# Side-chain substitutions in a minibinder against a bacterial response regulator

The target was a response regulator from a Deltaproteobacteria bacterium, possibly a single domain of the full protein.

Target sequence: MDYSPDSMPVEKLRLVLVDDDVDLAMVTQAALEMEGIDVDVAHDGRAGLTLIDRVHPDVVVTDLIMPIADGLQLIQWLMARQGPPVIAISAVGSRLHAARELGAVEALVKPVHPGELAACARKVVRNAATAH

The site combined a hydrophobic patch (target L24, M26, V27, A30, A31, M34, P111 and P114) with H113 and the acidic residues D21, D23, E33, E35 and E116. The binder, 81 residues long, faced it with its second and third helices.

Starting binder sequence: MDEFEEFAEDLEKFGFDENWARFFGSQLERIERMRERAERSGEDRRERRRRERRARELYRRARRVFERQLRRAERRRRRRQ

Modelled complex:
Amino acid sequence: MDYSPDSMPVEKLRLVLVDDDVDLAMVTQAALEMEGIDVDVAHDGRAGLTLIDRVHPDVVVTDLIMPIADGLQLIQWLMARQGPPVIAISAVGSRLHAARELGAVEALVKPVHPGELAACARKVVRNAATAH
Amino acid sequence: MDEFEEFAEDLEKFGFDENWARFFGSQLERIERMRERAERSGEDRRERRRRERRARELYRRARRVFERQLRRAERRRRRRQ
Repeated sequence: MDYSPDSMPVEKLRLVLVDDDVDLAMVTQAALEMEGIDVDVAHDGRAGLTLIDRVHPDVVVTDLIMPIADGLQLIQWLMARQGPPVIAISAVGSRLHAARELGAVEALVKPVHPGELAACARKVVRNAATAH
Repeated sequence: MDEFEEFAEDLEKFGFDENWARFFGSQLERIERMRERAERSGEDRRERRRRERRARELYRRARRVFERQLRRAERRRRRRQ
């Protein structure tokens, strides 16, 4: 089966970004939108879950350390309800390991370059589509 | 814009974590590309002003992230000494 990432354009990828750093989230959103990704943003895990339920994104990107409900809690909630695939981001390596154990399909060290994040998101969505 | 050039110069001077420097440099490049698209599209003056305001807003947000990361890096360095 010949398969190339460059030969599989995603027509309209929808991404929810959950990060309590408002400035970083807004900058990241703008950069991802320039990569052709529709991005909605939430700033804690509870707001993230509500947004995910409303938008039904193809992929979720979440920071792991947040007030109110953190990213590990969000991953647990999404796994329990068979939600969209999750990419975890953190400056803290031990938190990334925990995120993978809870079911995050990818875990990336901050800072995550927007091009790399976009490529990762597209790969994750492709993999989920192939599993069908 | 002078504020974008100042930010680029600050990135070169502070020399903190290379990954963060690369991240911020890419943000400046993306903001500049956004501004350049306005000129090619032949937009009227009102649309260009809106795009300029958005670019300035994104620059200010990126700068705040940079300054927070710089302060965190300085604190980590002092604690290790």

All structures and binding effects described here were computed, and none was measured. Substitutions were made only in the binder, and each variant was compared with the baseline, the best design up to that point.

## 1. Positions 20 and 64

The first variant combined W to V at position 20 with R to Y at position 64. W20, on helix 2, had packed against target P111, while R64, on helix 3, had formed a salt bridge with target D23. Interaction with the target was predicted to be strongly disfavoured, and no reliable pose emerged. Valine offers less surface than tryptophan and tyrosine lacks a positive charge, so either change could have contributed.

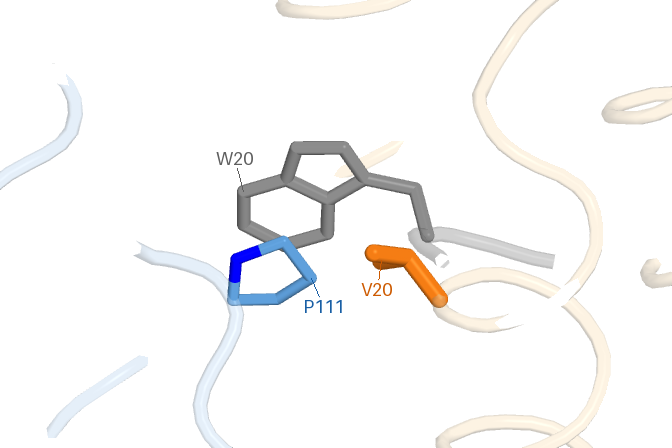
W to V at position 20 near target P111, with the variant overlaid on the earlier pose (old side chain gray, new orange, target blue). Dashes in these pictures mark polar contacts in a single prediction; only those that persist from model to model count as bonds in the text.

## 2. Positions 22, 27 and 61

The substitutions were R to V at position 22, Q to H at 27 and R to M at 61. R22 had only grazed target H113 and E116, Q27 had rested on target V27, and R61 had touched target M26 and paired with D23. Predicted affinity fell far below the baseline, and the binder could not be placed with confidence. Removing the charge beside D23 was one plausible cause.

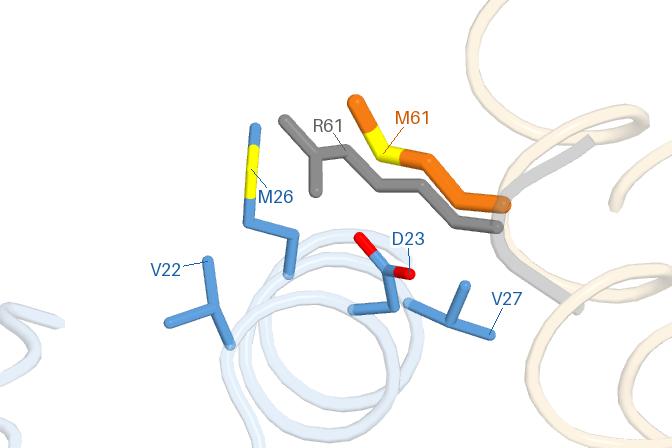
R to M at position 61, with target D23, M26 and V27.

## 3. Positions 58 and 64

On helix 3, L to A at position 58 accompanied R to H at 64. L58 had packed on target A30, and R64 had paired with target D23. According to the model, the pair likely diminished binding severely, leaving no dependable pose. Alanine may have left a gap, and the short, mostly neutral histidine would be a poor partner for aspartate.

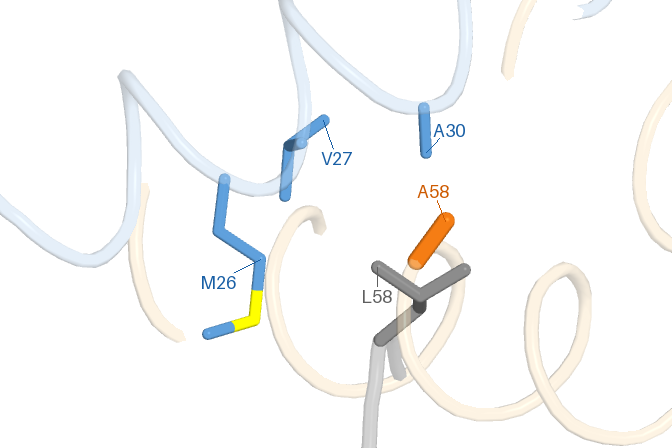
L to A at position 58, with target M26, V27 and A30.

## 4. Positions 19, 26 and 30

Helix 2 received N to R at position 19, S to A at 26 and R to V at 30. N19 had touched target P111, and S26 had hydrogen-bonded to target H113. R30 had lain across target A31, M34 and P114 and formed a salt bridge with E35. The variant was predicted to bind more tightly and became the baseline.

R19 kept the P111 contact, A26 packed on target H113 and P114, and V30 settled against target A30, A31 and M34. The unchanged R22 now leaned on target H113 and paired with E116. Compact nonpolar groups may have suited this largely hydrophobic surface enough to outweigh the lost polar bonds, although no substitution was tested alone.

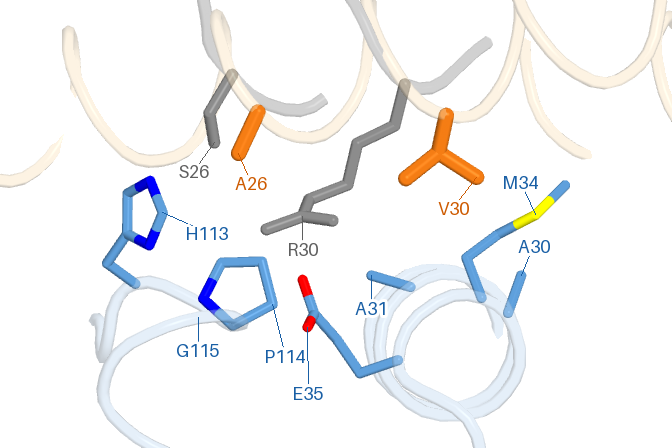
R to V at position 30 and S to A at 26, with target A30, A31, M34, E35, H113 and P114.

## 5. Positions 19, 23 and 61

This variant carried R to L at position 19, F to I at 23 and R to K at 61. R19 had contacted target P111, F23 target L24 and P111, and R61 target D23 and M26. In the model it performed far worse than the baseline and found no convincing pose. Lysine preserved the charge at 61, so its shorter reach, the missing aromatic ring or the neutral residue at 19 may have mattered.

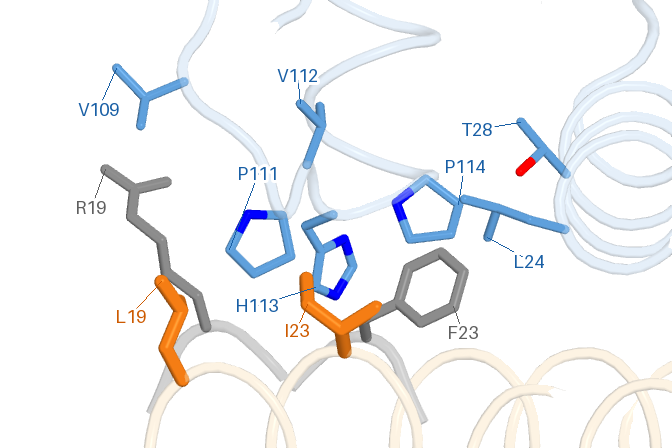
F to I at position 23 and R to L at 19, with target L24, V109, P111 and P114.

## 6. Positions 61 and 65

R to D at position 61 was paired with V to Y at 65. R61 had supplied a salt bridge to target D23, and V65 had nestled against target D23 and L24. Computed binding was greatly inferior to the baseline, with the placement uncertain. The new aspartate probably repelled D23, and tyrosine may have crowded its neighbours.

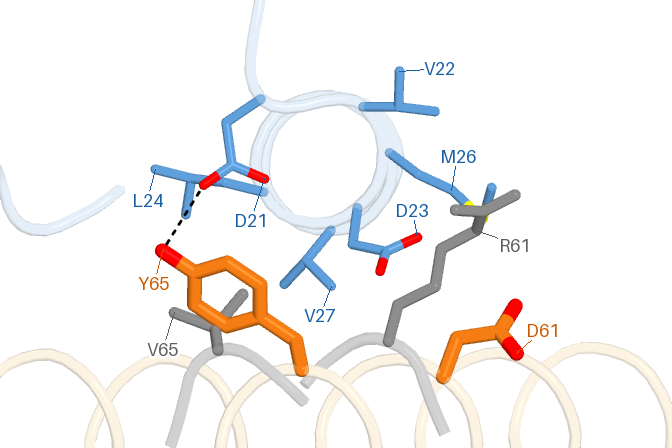
R to D at position 61 and V to Y at 65, with target D21, D23, L24 and M26.

## 7. Positions 27, 61 and 65

The changes were Q to M at position 27, R to Y at 61 and V to F at 65. Q27 had touched target V27, R61 target D23 and M26, and V65 target D23 and L24. Interaction was predicted to be disfavoured, though less drastically than in the previous variant.

M27 stayed on target V27, Y61 covered target D23 and M26 without a salt bridge, and F65 reached target D21 and L24. Binder F23 gained contact with target V112, but R22 lost its packing on target H113, as did V30 on target A30. The added hydrophobic bulk apparently did not repay these losses.

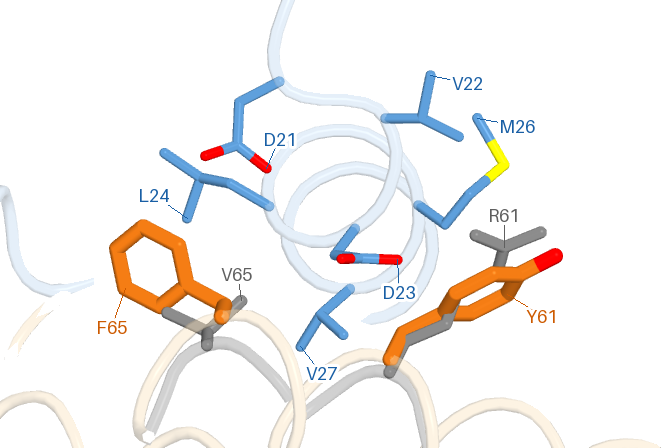
R to Y at position 61 and V to F at 65, with target D21, D23, L24 and M26.

## 8. Positions 27, 61 and 64

Q to K at position 27 was joined by R to M at 61 and R to E at 64. Q27 had lain on target V27, and both arginines had paired with target D23. Modelled affinity was sharply diminished, and no trustworthy complex formed. Replacing the positive charges beside D23 with a neutral and an acidic group offered a likely explanation.

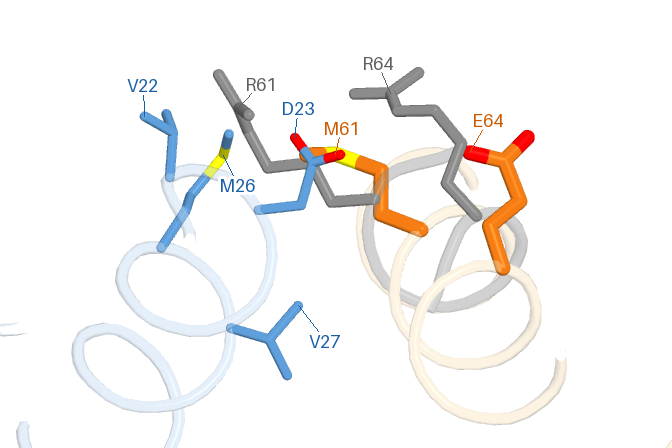
R to M at position 61 and R to E at 64, with target D23, M26 and V27.

## 9. Positions 22, 64 and 68

This variant introduced R to D at position 22, R to W at 64 and R to F at 68. The arginines had formed salt bridges with target E116, with D23, and with D21 and D23, respectively. The model indicated a likely large loss of binding and gave no reliable pose. None of the replacements could pair with an acid, and binder D22 may have repelled target E116.

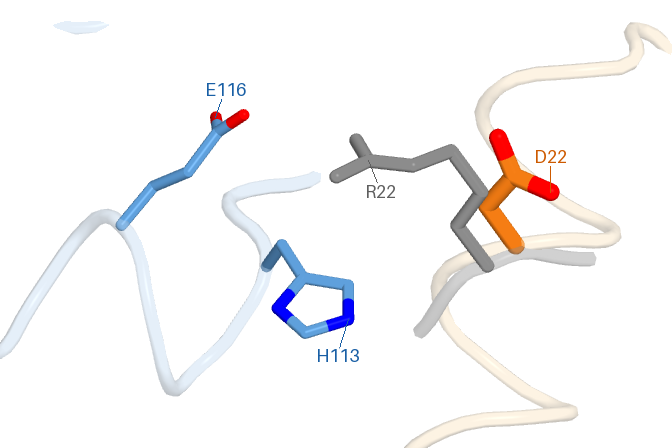
R to D at position 22, with target H113 and E116.

## 10. Positions 23 and 62

F to M at position 23 came with A to M at 62. F23 had packed against target L24 and P111, whereas A62 had just brushed target V27. Variant and baseline were predicted to bind about equally, so the baseline was kept.

M23 retained target P111 but not L24, M62 remained marginal, and binder V30 lost contact with target A30. A flexible hydrophobic chain thus seemed an adequate stand-in for the ring, at least in this combination.

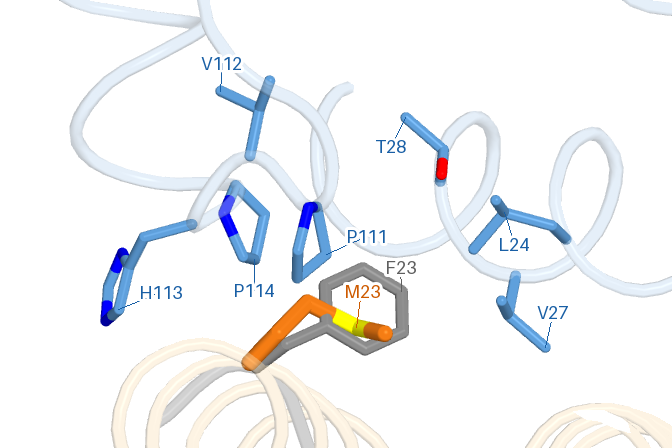
F to M at position 23, with target L24, V27, P111 and P114.

## 11. Positions 61 and 64

R to K at position 61 was combined with R to M at 64. Both arginines had packed against target D23 and formed salt bridges with it, and R61 had also touched target M26. The predicted performance was far worse than the baseline.

K61 reproduced the contacts of R61, salt bridge included, while M64 touched D23 without any ionic pairing. This pointed to the charge at 64, although lysine may also have been a weaker partner than arginine.

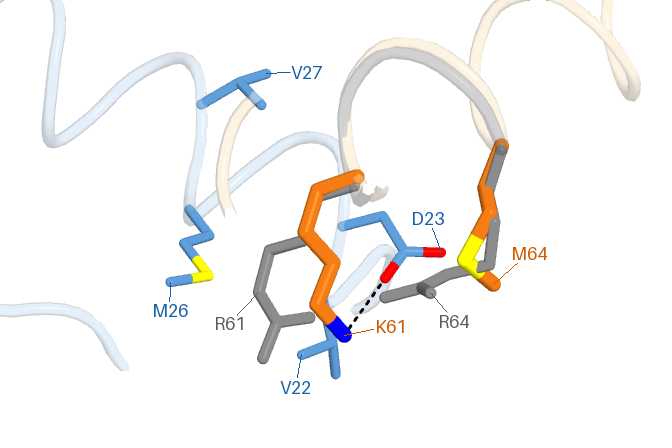
R to K at position 61 and R to M at 64, with target D23, M26 and V27.

## 12. Positions 19 and 22

The substitutions were R to W at position 19 and R to Y at 22. R19 had rested on target P111, and R22 had touched target H113 and paired with E116. Set against the baseline, predicted binding was much inferior.

W19 and Y22 still packed on target P111 and H113, respectively, but the E116 salt bridge was gone. Aromatic packing apparently could not replace positive charge at this edge of the site.

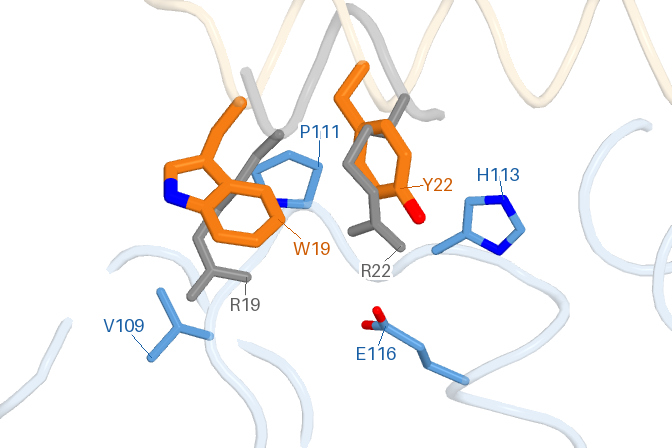
R to W at position 19 and R to Y at 22, with target V109, P111, H113 and E116.

## 13. Positions 27, 64 and 68

Q to R at position 27 accompanied R to M at 64 and R to W at 68. Q27 had contacted target V27, while R64 and R68 had engaged target D23, with R68 also reaching D21. Interaction was heavily disfavoured in the model, and the pose was unresolved. Charge had been taken from an acidic region and added over a hydrophobic one, both probably unhelpful changes.

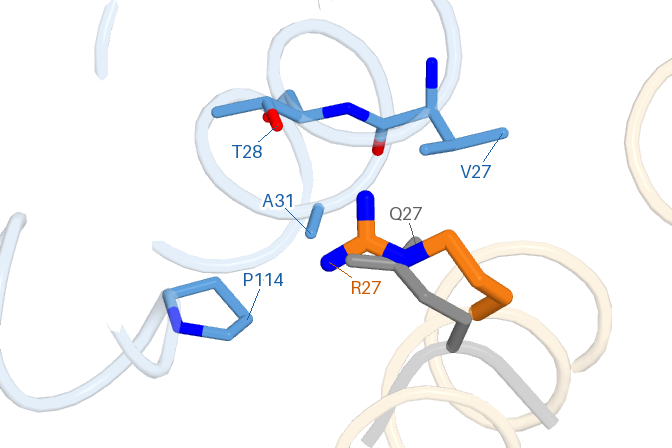
Q to R at position 27, overlaid on the earlier pose, with target V27, T28, A31 and P114.

## 14. Positions 19 and 33

R to V at position 19 was made together with R to W at 33. R19 had packed on target P111, and R33 on target M34. Predicted affinity dropped steeply from the baseline.

V19 and W33 kept the same partners, so the contacts did not explain the result. Reduced positive charge facing an acidic target was one possibility.

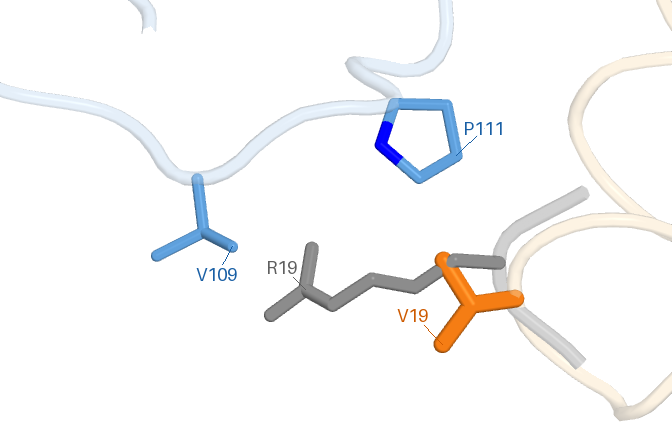
R to V at position 19, with target V109 and P111.

## 15. Positions 20, 27 and 37

This variant contained W to K at position 20, Q to I at 27 and R to V at 37. W20 had touched target P111 and Q27 target V27, while R37 had made no persistent contact. The model suggested little effect on binding, and the baseline stood.

K20 and I27 preserved those contacts, V37 stayed clear of the target, and binder V30 lost target A30. The long aliphatic stem of lysine may have covered the proline in place of tryptophan.

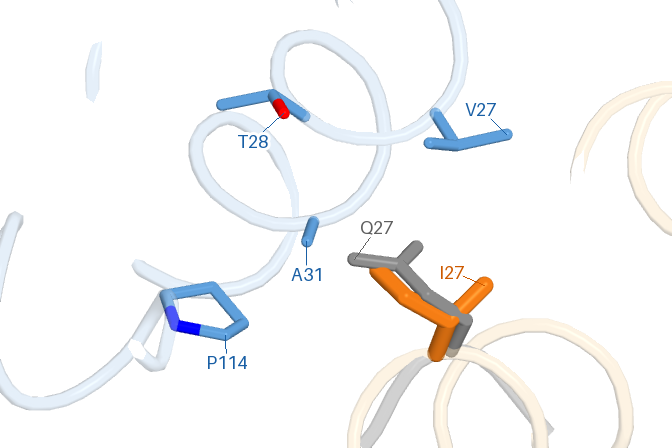
Q to I at position 27, with target V27, T28, A31 and P114.

## 16. Positions 27 and 58

Q to N at position 27 was paired with L to I at 58. Q27 had packed on target V27, and L58 on target V27 and A30. The variant was expected to bind more tightly than the baseline and replaced it.

N27 and I58 kept the same partners. Elsewhere, binder R33 gained a salt bridge with target E35, and V30 lost contact with target A30. The shorter amide and the differently branched hydrophobic chain may have adjusted the fit around V27, but their contributions could not be separated.

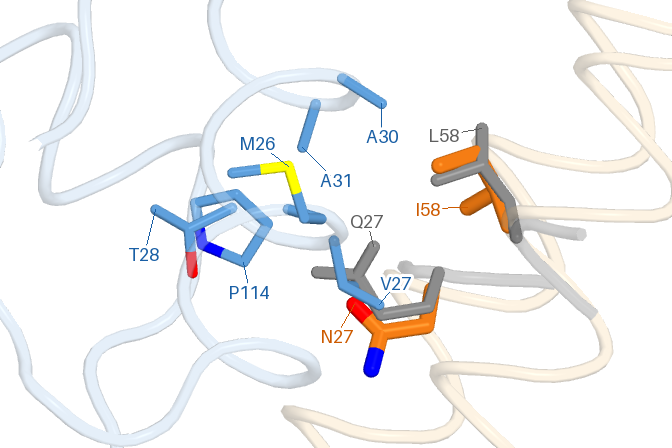
L to I at position 58 and Q to N at 27, with target M26, V27, A30 and A31.

## 17. Positions 20, 54 and 61

The substitutions were W to T at position 20, R to K at 54 and R to L at 61. W20 had covered target P111, while R54 and R61 had formed salt bridges with target E33 and D23, respectively. Predicted performance fell far short of the baseline, with no credible pose. Loss of the charge at 61 was again a likely factor, possibly compounded by the small side chain at 20.

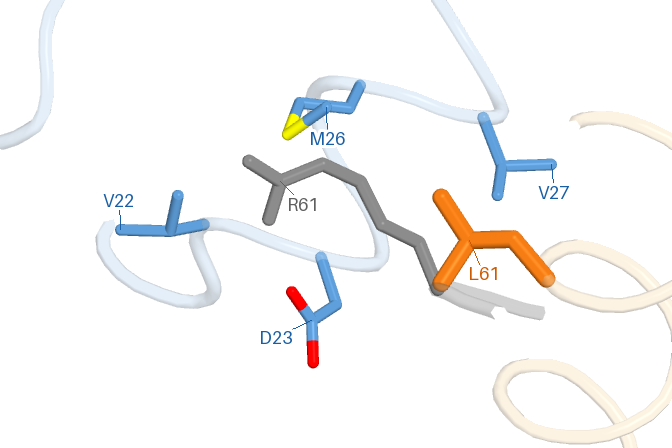
R to L at position 61, with target D23, M26 and V27.

## The final design and the preferences of the site

The best design was variant 16, which had a confidently modelled interface and was predicted to bind better than the start. It carried N to R at position 19, S to A at 26, Q to N at 27, R to V at 30 and L to I at 58.

Final binder sequence: MDEFEEFAEDLEKFGFDERWARFFGANLEVIERMRERAERSGEDRRERRRRERRAREIYRRARRVFERQLRRAERRRRRRQ

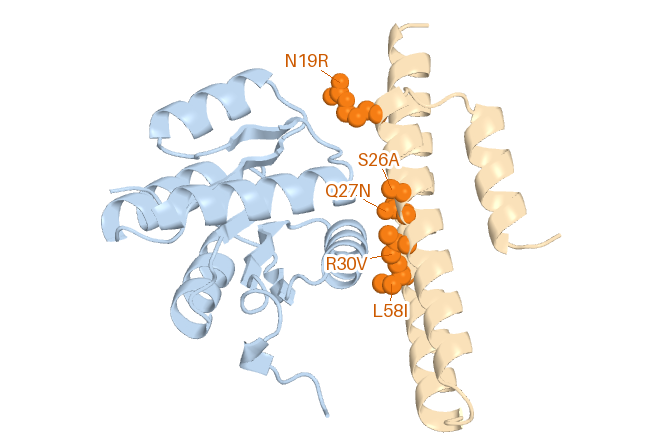
The final complex, with the target pale blue, the binder pale orange and side chains differing from the start as orange spheres.

The predictions favoured a hydrophobic centre ringed by arginines. Binder R61, R64 and R68 served the target's D21 and D23 region, and R22, R33 and R54 paired with target E116, E35 and E33, respectively. R19 lay on target V109 and P111. Every variant that replaced one of these arginines fared worse, although each carried other changes. The evidence was most extensive at positions 61 and 64.

In the centre, the predictions favoured compact binder residues: A26 on target H113 and P114, N27 on target V27, V30 on target A31, I58 on target V27 and A30, and V65 on target D23 and L24. Target P111 appeared to need sizeable side chains, with W or K tolerated at binder position 20 and F or M at 23.

The changes to avoid, judging from these combined substitutions, were neutral or acidic replacements for the arginines, short side chains at 20 or 58, positive charge at 27 and aromatic bulk at 65.